The target was a rhodanese domain-containing protein from Ciona: RESQKISVPELKLLLEKSDPLVIDVRNASEIESSGSIASKRNINIPFIDLDKELCLSNEDFKVKYGVNKPLPDGSDAIFHCMKGGRGSKAVVVAEKQGMEKARNLEGGYSLWSSQ

The starting design was a 70-residue minibinder: NAILEAAMKKIAPEKAEPESMLYNILDGEGFKEDNPEVKRFKAILLEKFGLTEEEYNAFVEHYKALLNPQ

The site on the target included a loop running from C81 to G84 and the helix after it, which carries G85, R86, K89, V92, V93 and K96. Nearby lay N27, E30, D51 and the hydrophobic pair F47 and I48. Every structure and binding outcome here came from computer prediction, not from experiment.

Each round mutated the template, meaning the best design up to that point. The first template was the starting design, which the model could not place on the target with confidence.

Round 1 made E19→P in the binder's second helix, and the variant showed poorer predicted binding. Proline removes a charge and a backbone hydrogen-bond donor, which can strain a helix. Neither design had a reliable pose, though, so contacts could not explain the drop.

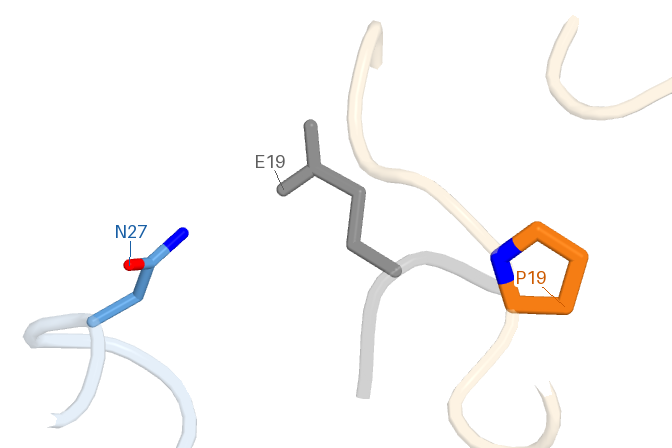
E19→P near target N27, with the old side chain in gray, the new one in orange and target residues in blue. Throughout, dashed lines are the polar contacts of just the one model drawn; some don't hold up in repeat predictions, and the text doesn't count them.

Round 2 combined Y23→E/D27→Y/N68→Q, and scoring placed it below the template. The aromatic ring and the acid effectively traded places on helix 2, while an amide near the C-terminus grew longer. The pose stayed uncertain, and no single mutation could be blamed.

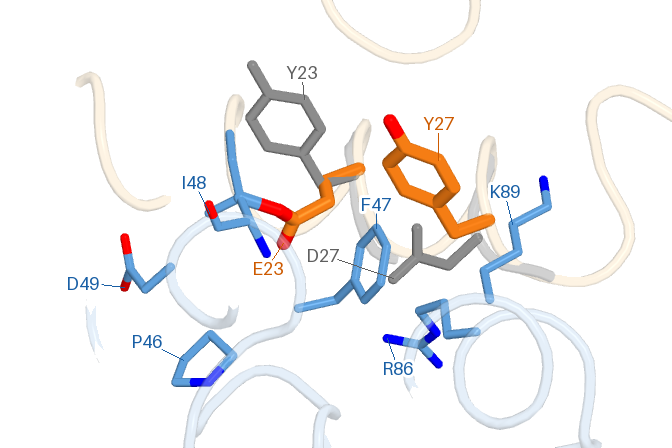
D27→Y and Y23→E with target F47, I48, R86 and K89, the old binder laid onto the new pose.

In round 3, with G28→R, modelled binding probably deteriorated. A flexible glycine in the loop after helix 2 became a long, positive side chain, and the binder still had no settled position.

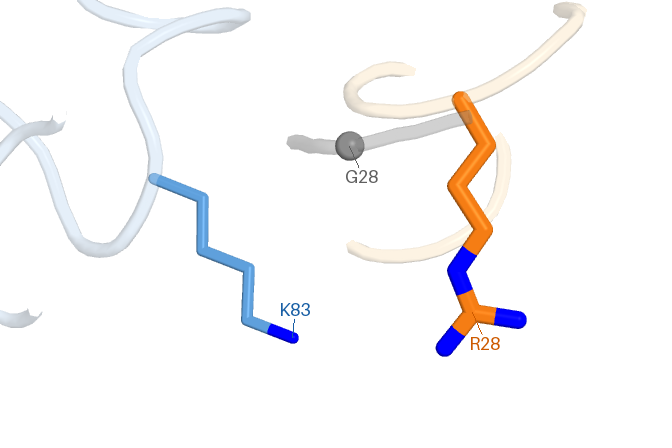
G28→R beside target K83.

Round 4 tried D27→Y alone, and predicted binding was about unchanged. Both versions lacked a dependable pose, so the tie said little about which side chain suited the target.

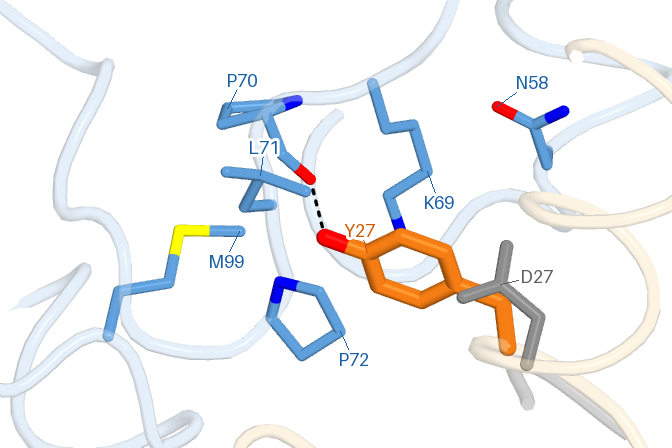
D27→Y with target N58, K69, P70, L71, P72 and M99, the old binder laid onto the new pose.

Round 5 brought E19→Q/Y23→K/D27→N, which scored below the template. Helix 2 lost two acids and exchanged a ring for a positive charge. That might be unwelcome at a site rich in lysine and arginine, but there were no trustworthy contacts to confirm it.

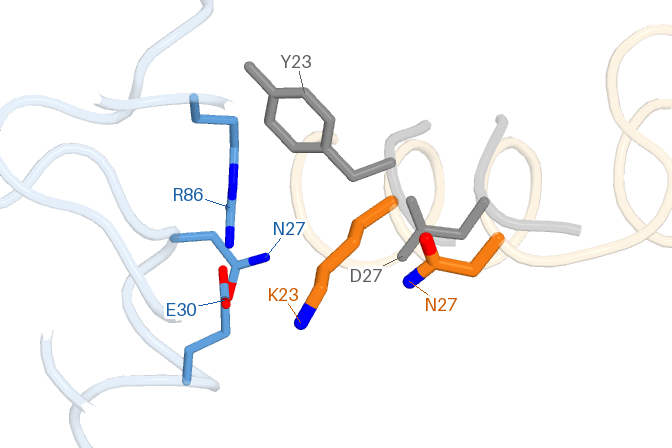
D27→N and Y23→K with target N27, E30 and R86, the old binder laid onto the new pose.

For round 6, A16→T/N24→V/G28→Q, binding was expected to weaken. The set added two beta-branched residues, which helices tend to disfavor, and replaced the loop glycine. The placement remained too uncertain to give a reason.

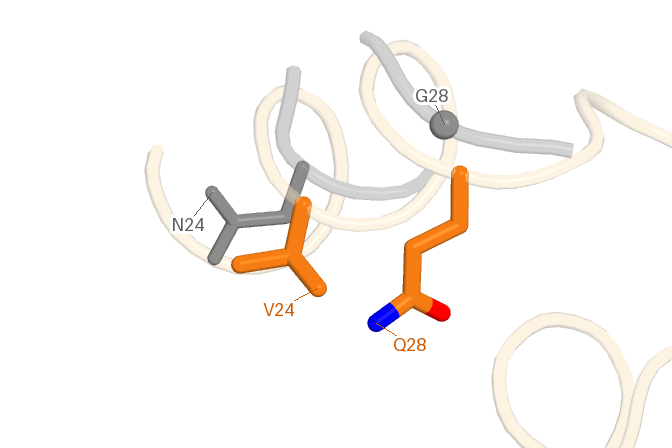
N24→V and G28→Q, the old binder laid onto the new pose, with no target residue close enough to draw.

Round 7 made L67→Y in helix 4, and the variant showed far better predicted binding. The binder now had a credible pose. Y67 rested against target F47, I48 and R86, and its backbone hydrogen-bonded to K89. A flat aromatic ring plausibly suited this spot because it can lie against both hydrophobic side chains and an arginine.

Helix 2 was engaged too. Binder Y23 hydrogen-bonded to target N27 and leaned on E30 and R86. Binder D27 sat against C81 and K83, hydrogen-bonded to the target backbone at M82, K83 and R86, and formed a salt bridge with R86. Its own backbone bonded to that of G85. A loop leading into the start of a helix often presents backbone NH groups, making a natural cradle for a carboxylate. This variant became the template.

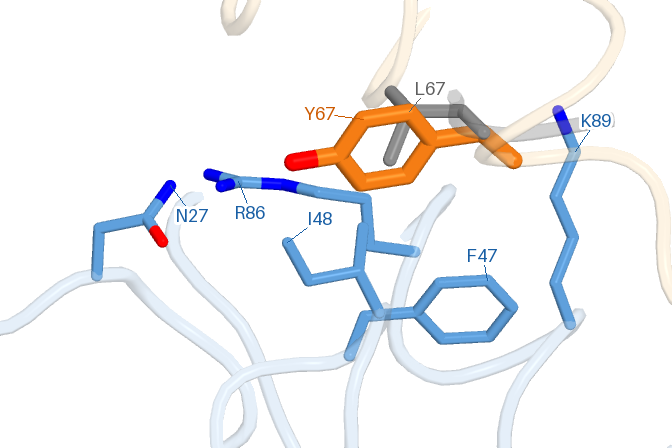
L67→Y among target N27, F47, I48, R86 and K89.

Round 8 tested Y23→D/D27→W/Y67→W, and scoring put it far below the template. The pose was no longer reliable. All three positions had touched target R86, and the set removed the ring at 23, the cradled acid at 27 and the tyrosine at 67 together, so their effects could not be separated.

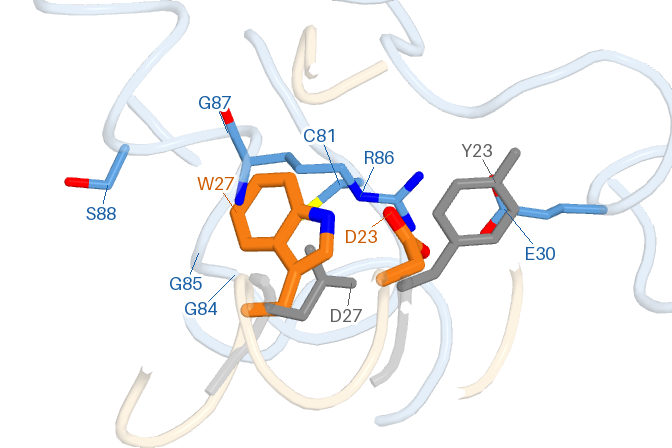
D27→W and Y23→D with target E30, C81 and G84 through S88, the variant laid onto the earlier pose.

In round 9, with Y67→W alone, modelled binding deteriorated sharply. This mutation was enough by itself to unsettle the pose, so being aromatic was not sufficient. Tryptophan is wider than tyrosine and lacks its hydroxyl, and it may have fitted poorly among target F47, I48 and R86.

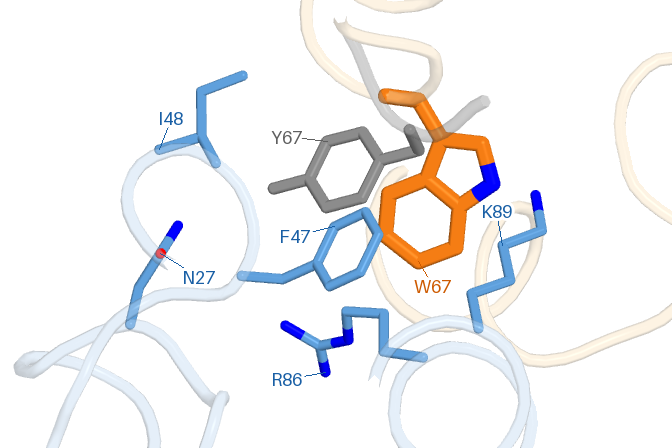
Y67→W with target N27, F47, I48, R86 and K89.

Round 10 made N68→E in the binder's C-terminal loop, and the variant showed better predicted binding. The asparagine had made no lasting contact, whereas the glutamate grazed target F47 and K89. A negative charge near that lysine may have helped, although no salt bridge appeared. E68 was carried forward, and in this new template Y67 also hydrogen-bonded to target N27.

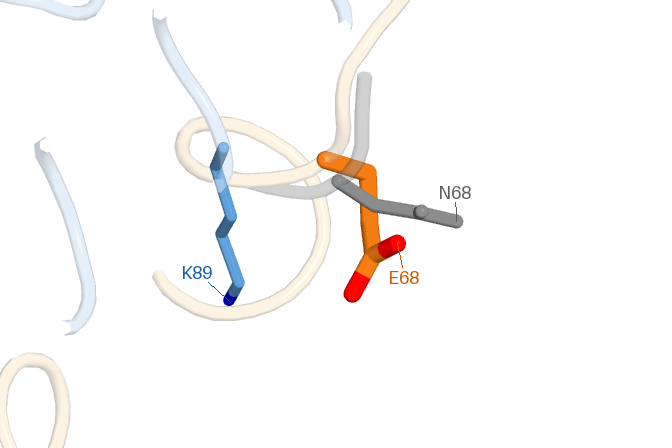
N68→E beside target K89.

Round 11 combined S20→Q/Y67→L/P69→I, which scored far below the template. Binder S20 had no steady contact to lose, but Y67 had been central and P69 had lain against target K89 and V92. The model could no longer place the binder. Given round 7, the return to leucine was the natural suspect, though this round did not isolate it.

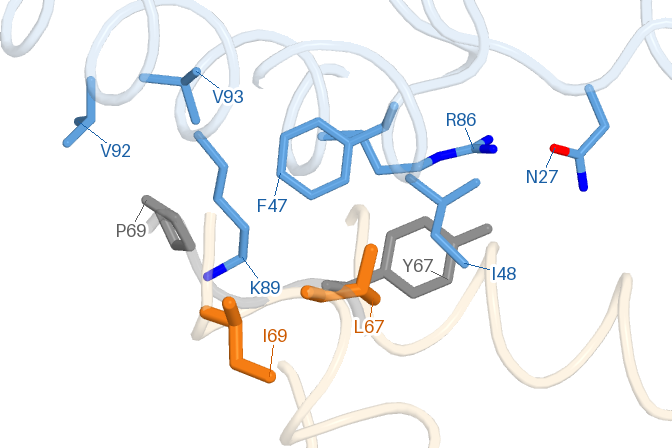
Y67→L and P69→I with target N27, F47, I48, R86, K89, V92 and V93.

For round 12, L26→F, binding was expected to weaken greatly. The leucine on helix 2 had nestled against target R86, and with phenylalanine the pose became uncertain. Binder Y23, D27 and Y67 also gathered around that arginine, so there may have been no room for another ring.

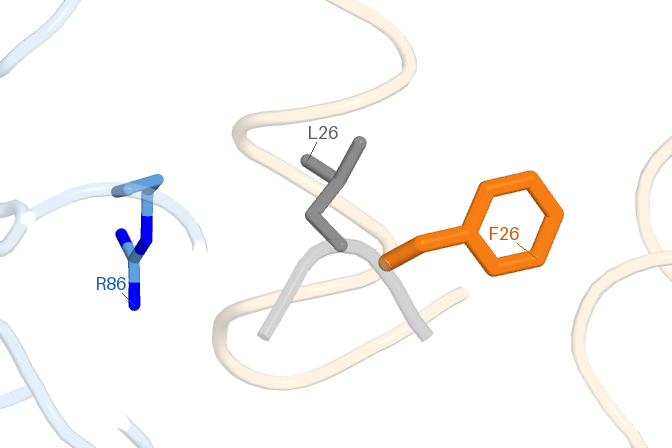
L26→F beside target R86.

Round 13 made L66→V, and the variant showed far poorer predicted binding, with no dependable pose. The leucine had only brushed target F47 and I48, too little to explain so large a drop. Valine is shorter and less comfortable in a helix, so it may have disturbed the support for neighboring Y67.

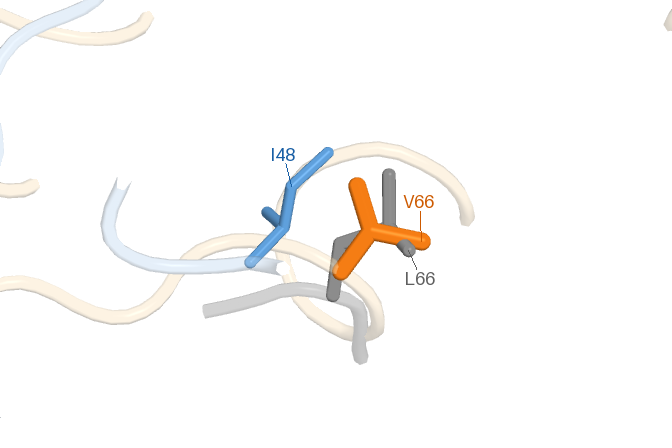
L66→V near target I48, the variant laid onto the earlier pose.

Round 14 tried P69→I alone, and scoring left it about level with the template. Isoleucine kept the proline's contacts with target K89 and V92 and extended to V93 and K96. The position evidently tolerated another nonpolar residue, but the broader contact brought no clear gain, and proline stayed.

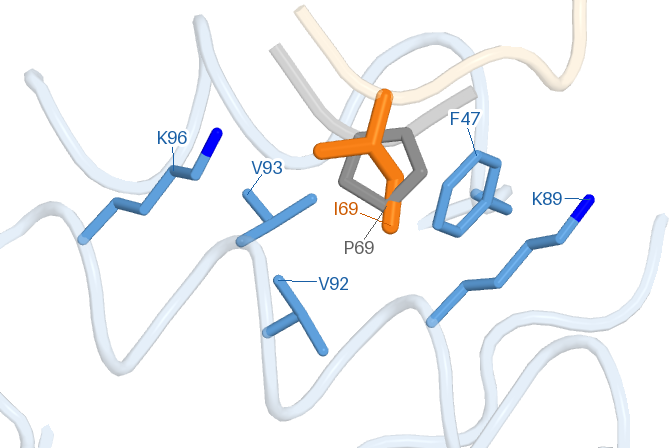
P69→I with target F47, K89, V92, V93 and K96.

In round 15, with D27→E, modelled binding deteriorated steeply. The binder shifted to a different pose, in which the glutamate only touched target R86 and bonded to it through its own backbone. The salt bridge and the hydrogen bonds into the loop were gone. Since the charge was the same, the likely problem was length, with one extra methylene pushing the carboxylate out of register.

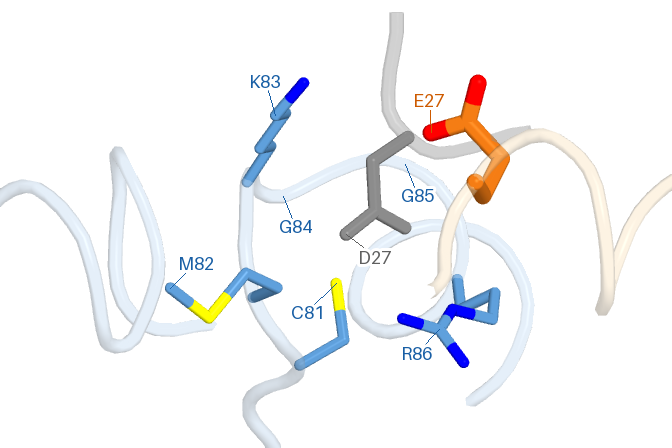
D27→E with target residues C81 through R86.

Round 16 made P69→E, and the variant showed far poorer predicted binding. The pose became unreliable, even though target K89 offered an opposite charge. Proline and isoleucine had both covered V92, suggesting that this patch preferred a nonpolar partner to a carboxylate that would have to shed water.

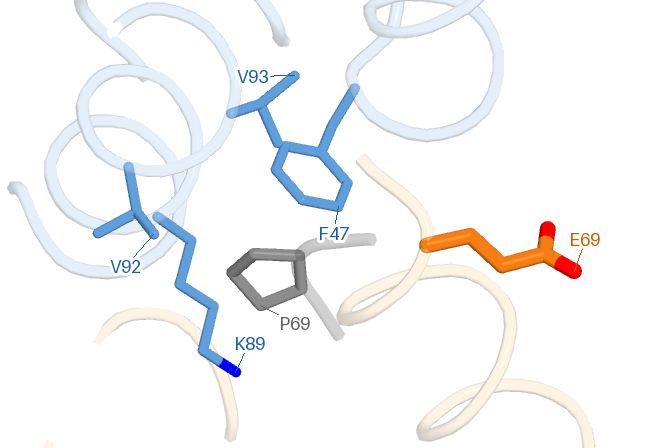
P69→E with target F47, K89, V92 and V93, the variant laid onto the earlier pose.

Round 17 tested Y67→N, which scored far below the template and had no settled pose. Asparagine can form hydrogen bonds, but it was probably too short to reach target N27 and too polar to replace a ring against F47 and I48.

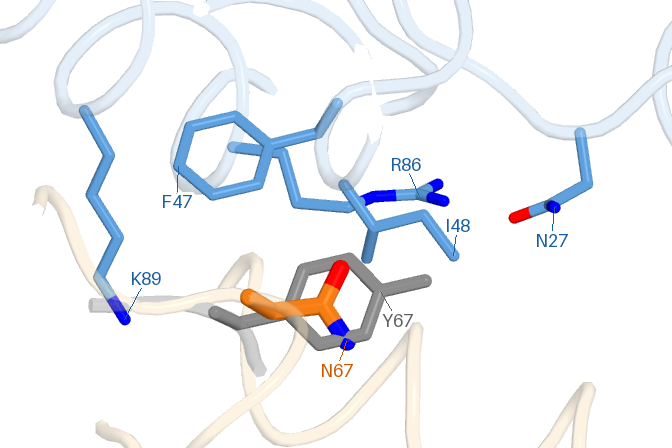
Y67→N with target N27, F47, I48, R86 and K89, the variant laid onto the earlier pose.

For round 18, S20→Q/N24→S/K64→E, binding was expected to improve. Binder S24 kept the hydrogen bond that N24 had made to target K83, and positions 20 and 64 made no steady contact before or after. The contacts therefore did not explain the gain. A more negative binder might suit this basic site, but none of the three mutations was tested alone. All were carried into the template.

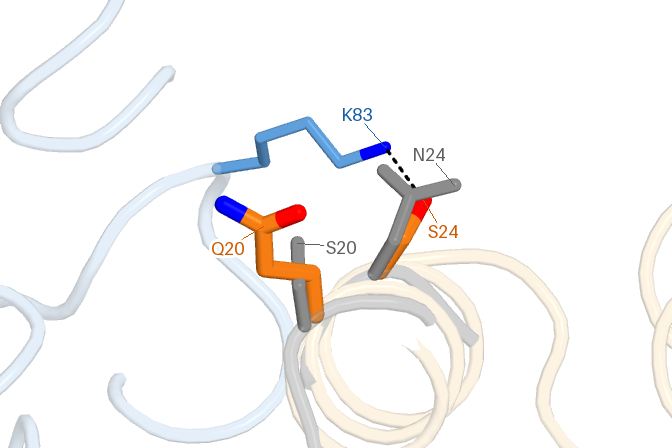
N24→S and S20→Q with target K83.

Round 19 made Y67→L, and the variant showed far poorer predicted binding. Leucine still touched target F47 and R86, but lost the contact with I48 and the hydrogen bond to N27. Elsewhere, binder Y23 no longer rested on target E30, and binder D27 came close to the like charge of E30. The tyrosine thus seemed to help position helix 2 as well as making contacts of its own.

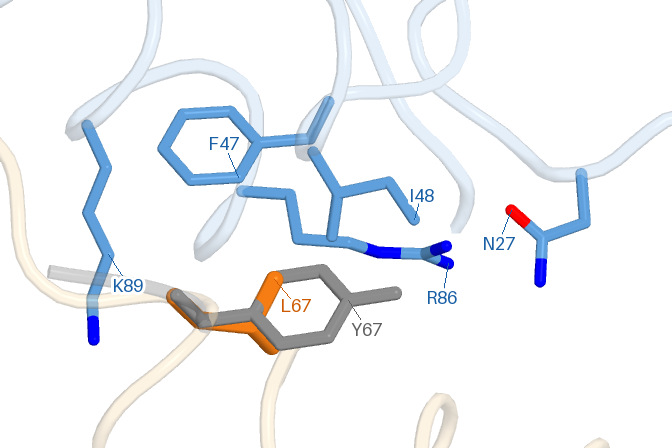
Y67→L with target N27, F47, I48, R86 and K89.

The best design overall came from round 18 and carried S20→Q/N24→S/K64→E/L67→Y/N68→E. It had a confidently modelled interface and far better predicted binding than the start.

Its sequence was: NAILEAAMKKIAPEKAEPEQMLYSILDGEGFKEDNPEVKRFKAILLEKFGLTEEEYNAFVEHYEALYEPQ

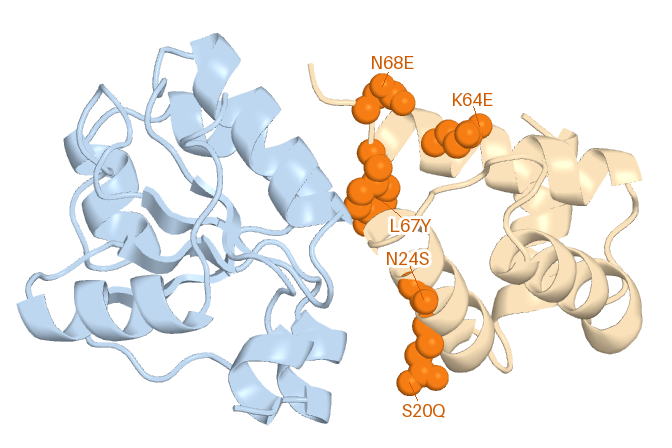
The final complex, with the target in pale blue, the binder in pale orange and side chains that differ from the start as orange spheres.

The predictions favored a binder that surrounds target R86 from two helices. On helix 4, position 67 called for tyrosine, whose ring lay against F47, I48 and R86 and which hydrogen-bonded to N27. Leucine, tryptophan and asparagine all fared far worse. On helix 2, position 27 called for aspartate, short enough to bond to the backbone of the target's loop while pairing with R86. Even glutamate was a poor substitute.

Around those anchors, the favored design had leucine at 26 against R86, tyrosine at 23 against N27, E30 and R86, and a small polar residue at 24 bonding to K83, though 23 and 24 were never changed alone. The predictions also favored glutamate at 68 near K89, and a nonpolar proline or isoleucine at 69 over V92. They argued against an acid at 69, a bulky ring at 26 and valine at 66, where even a lightly touching leucine proved worth keeping.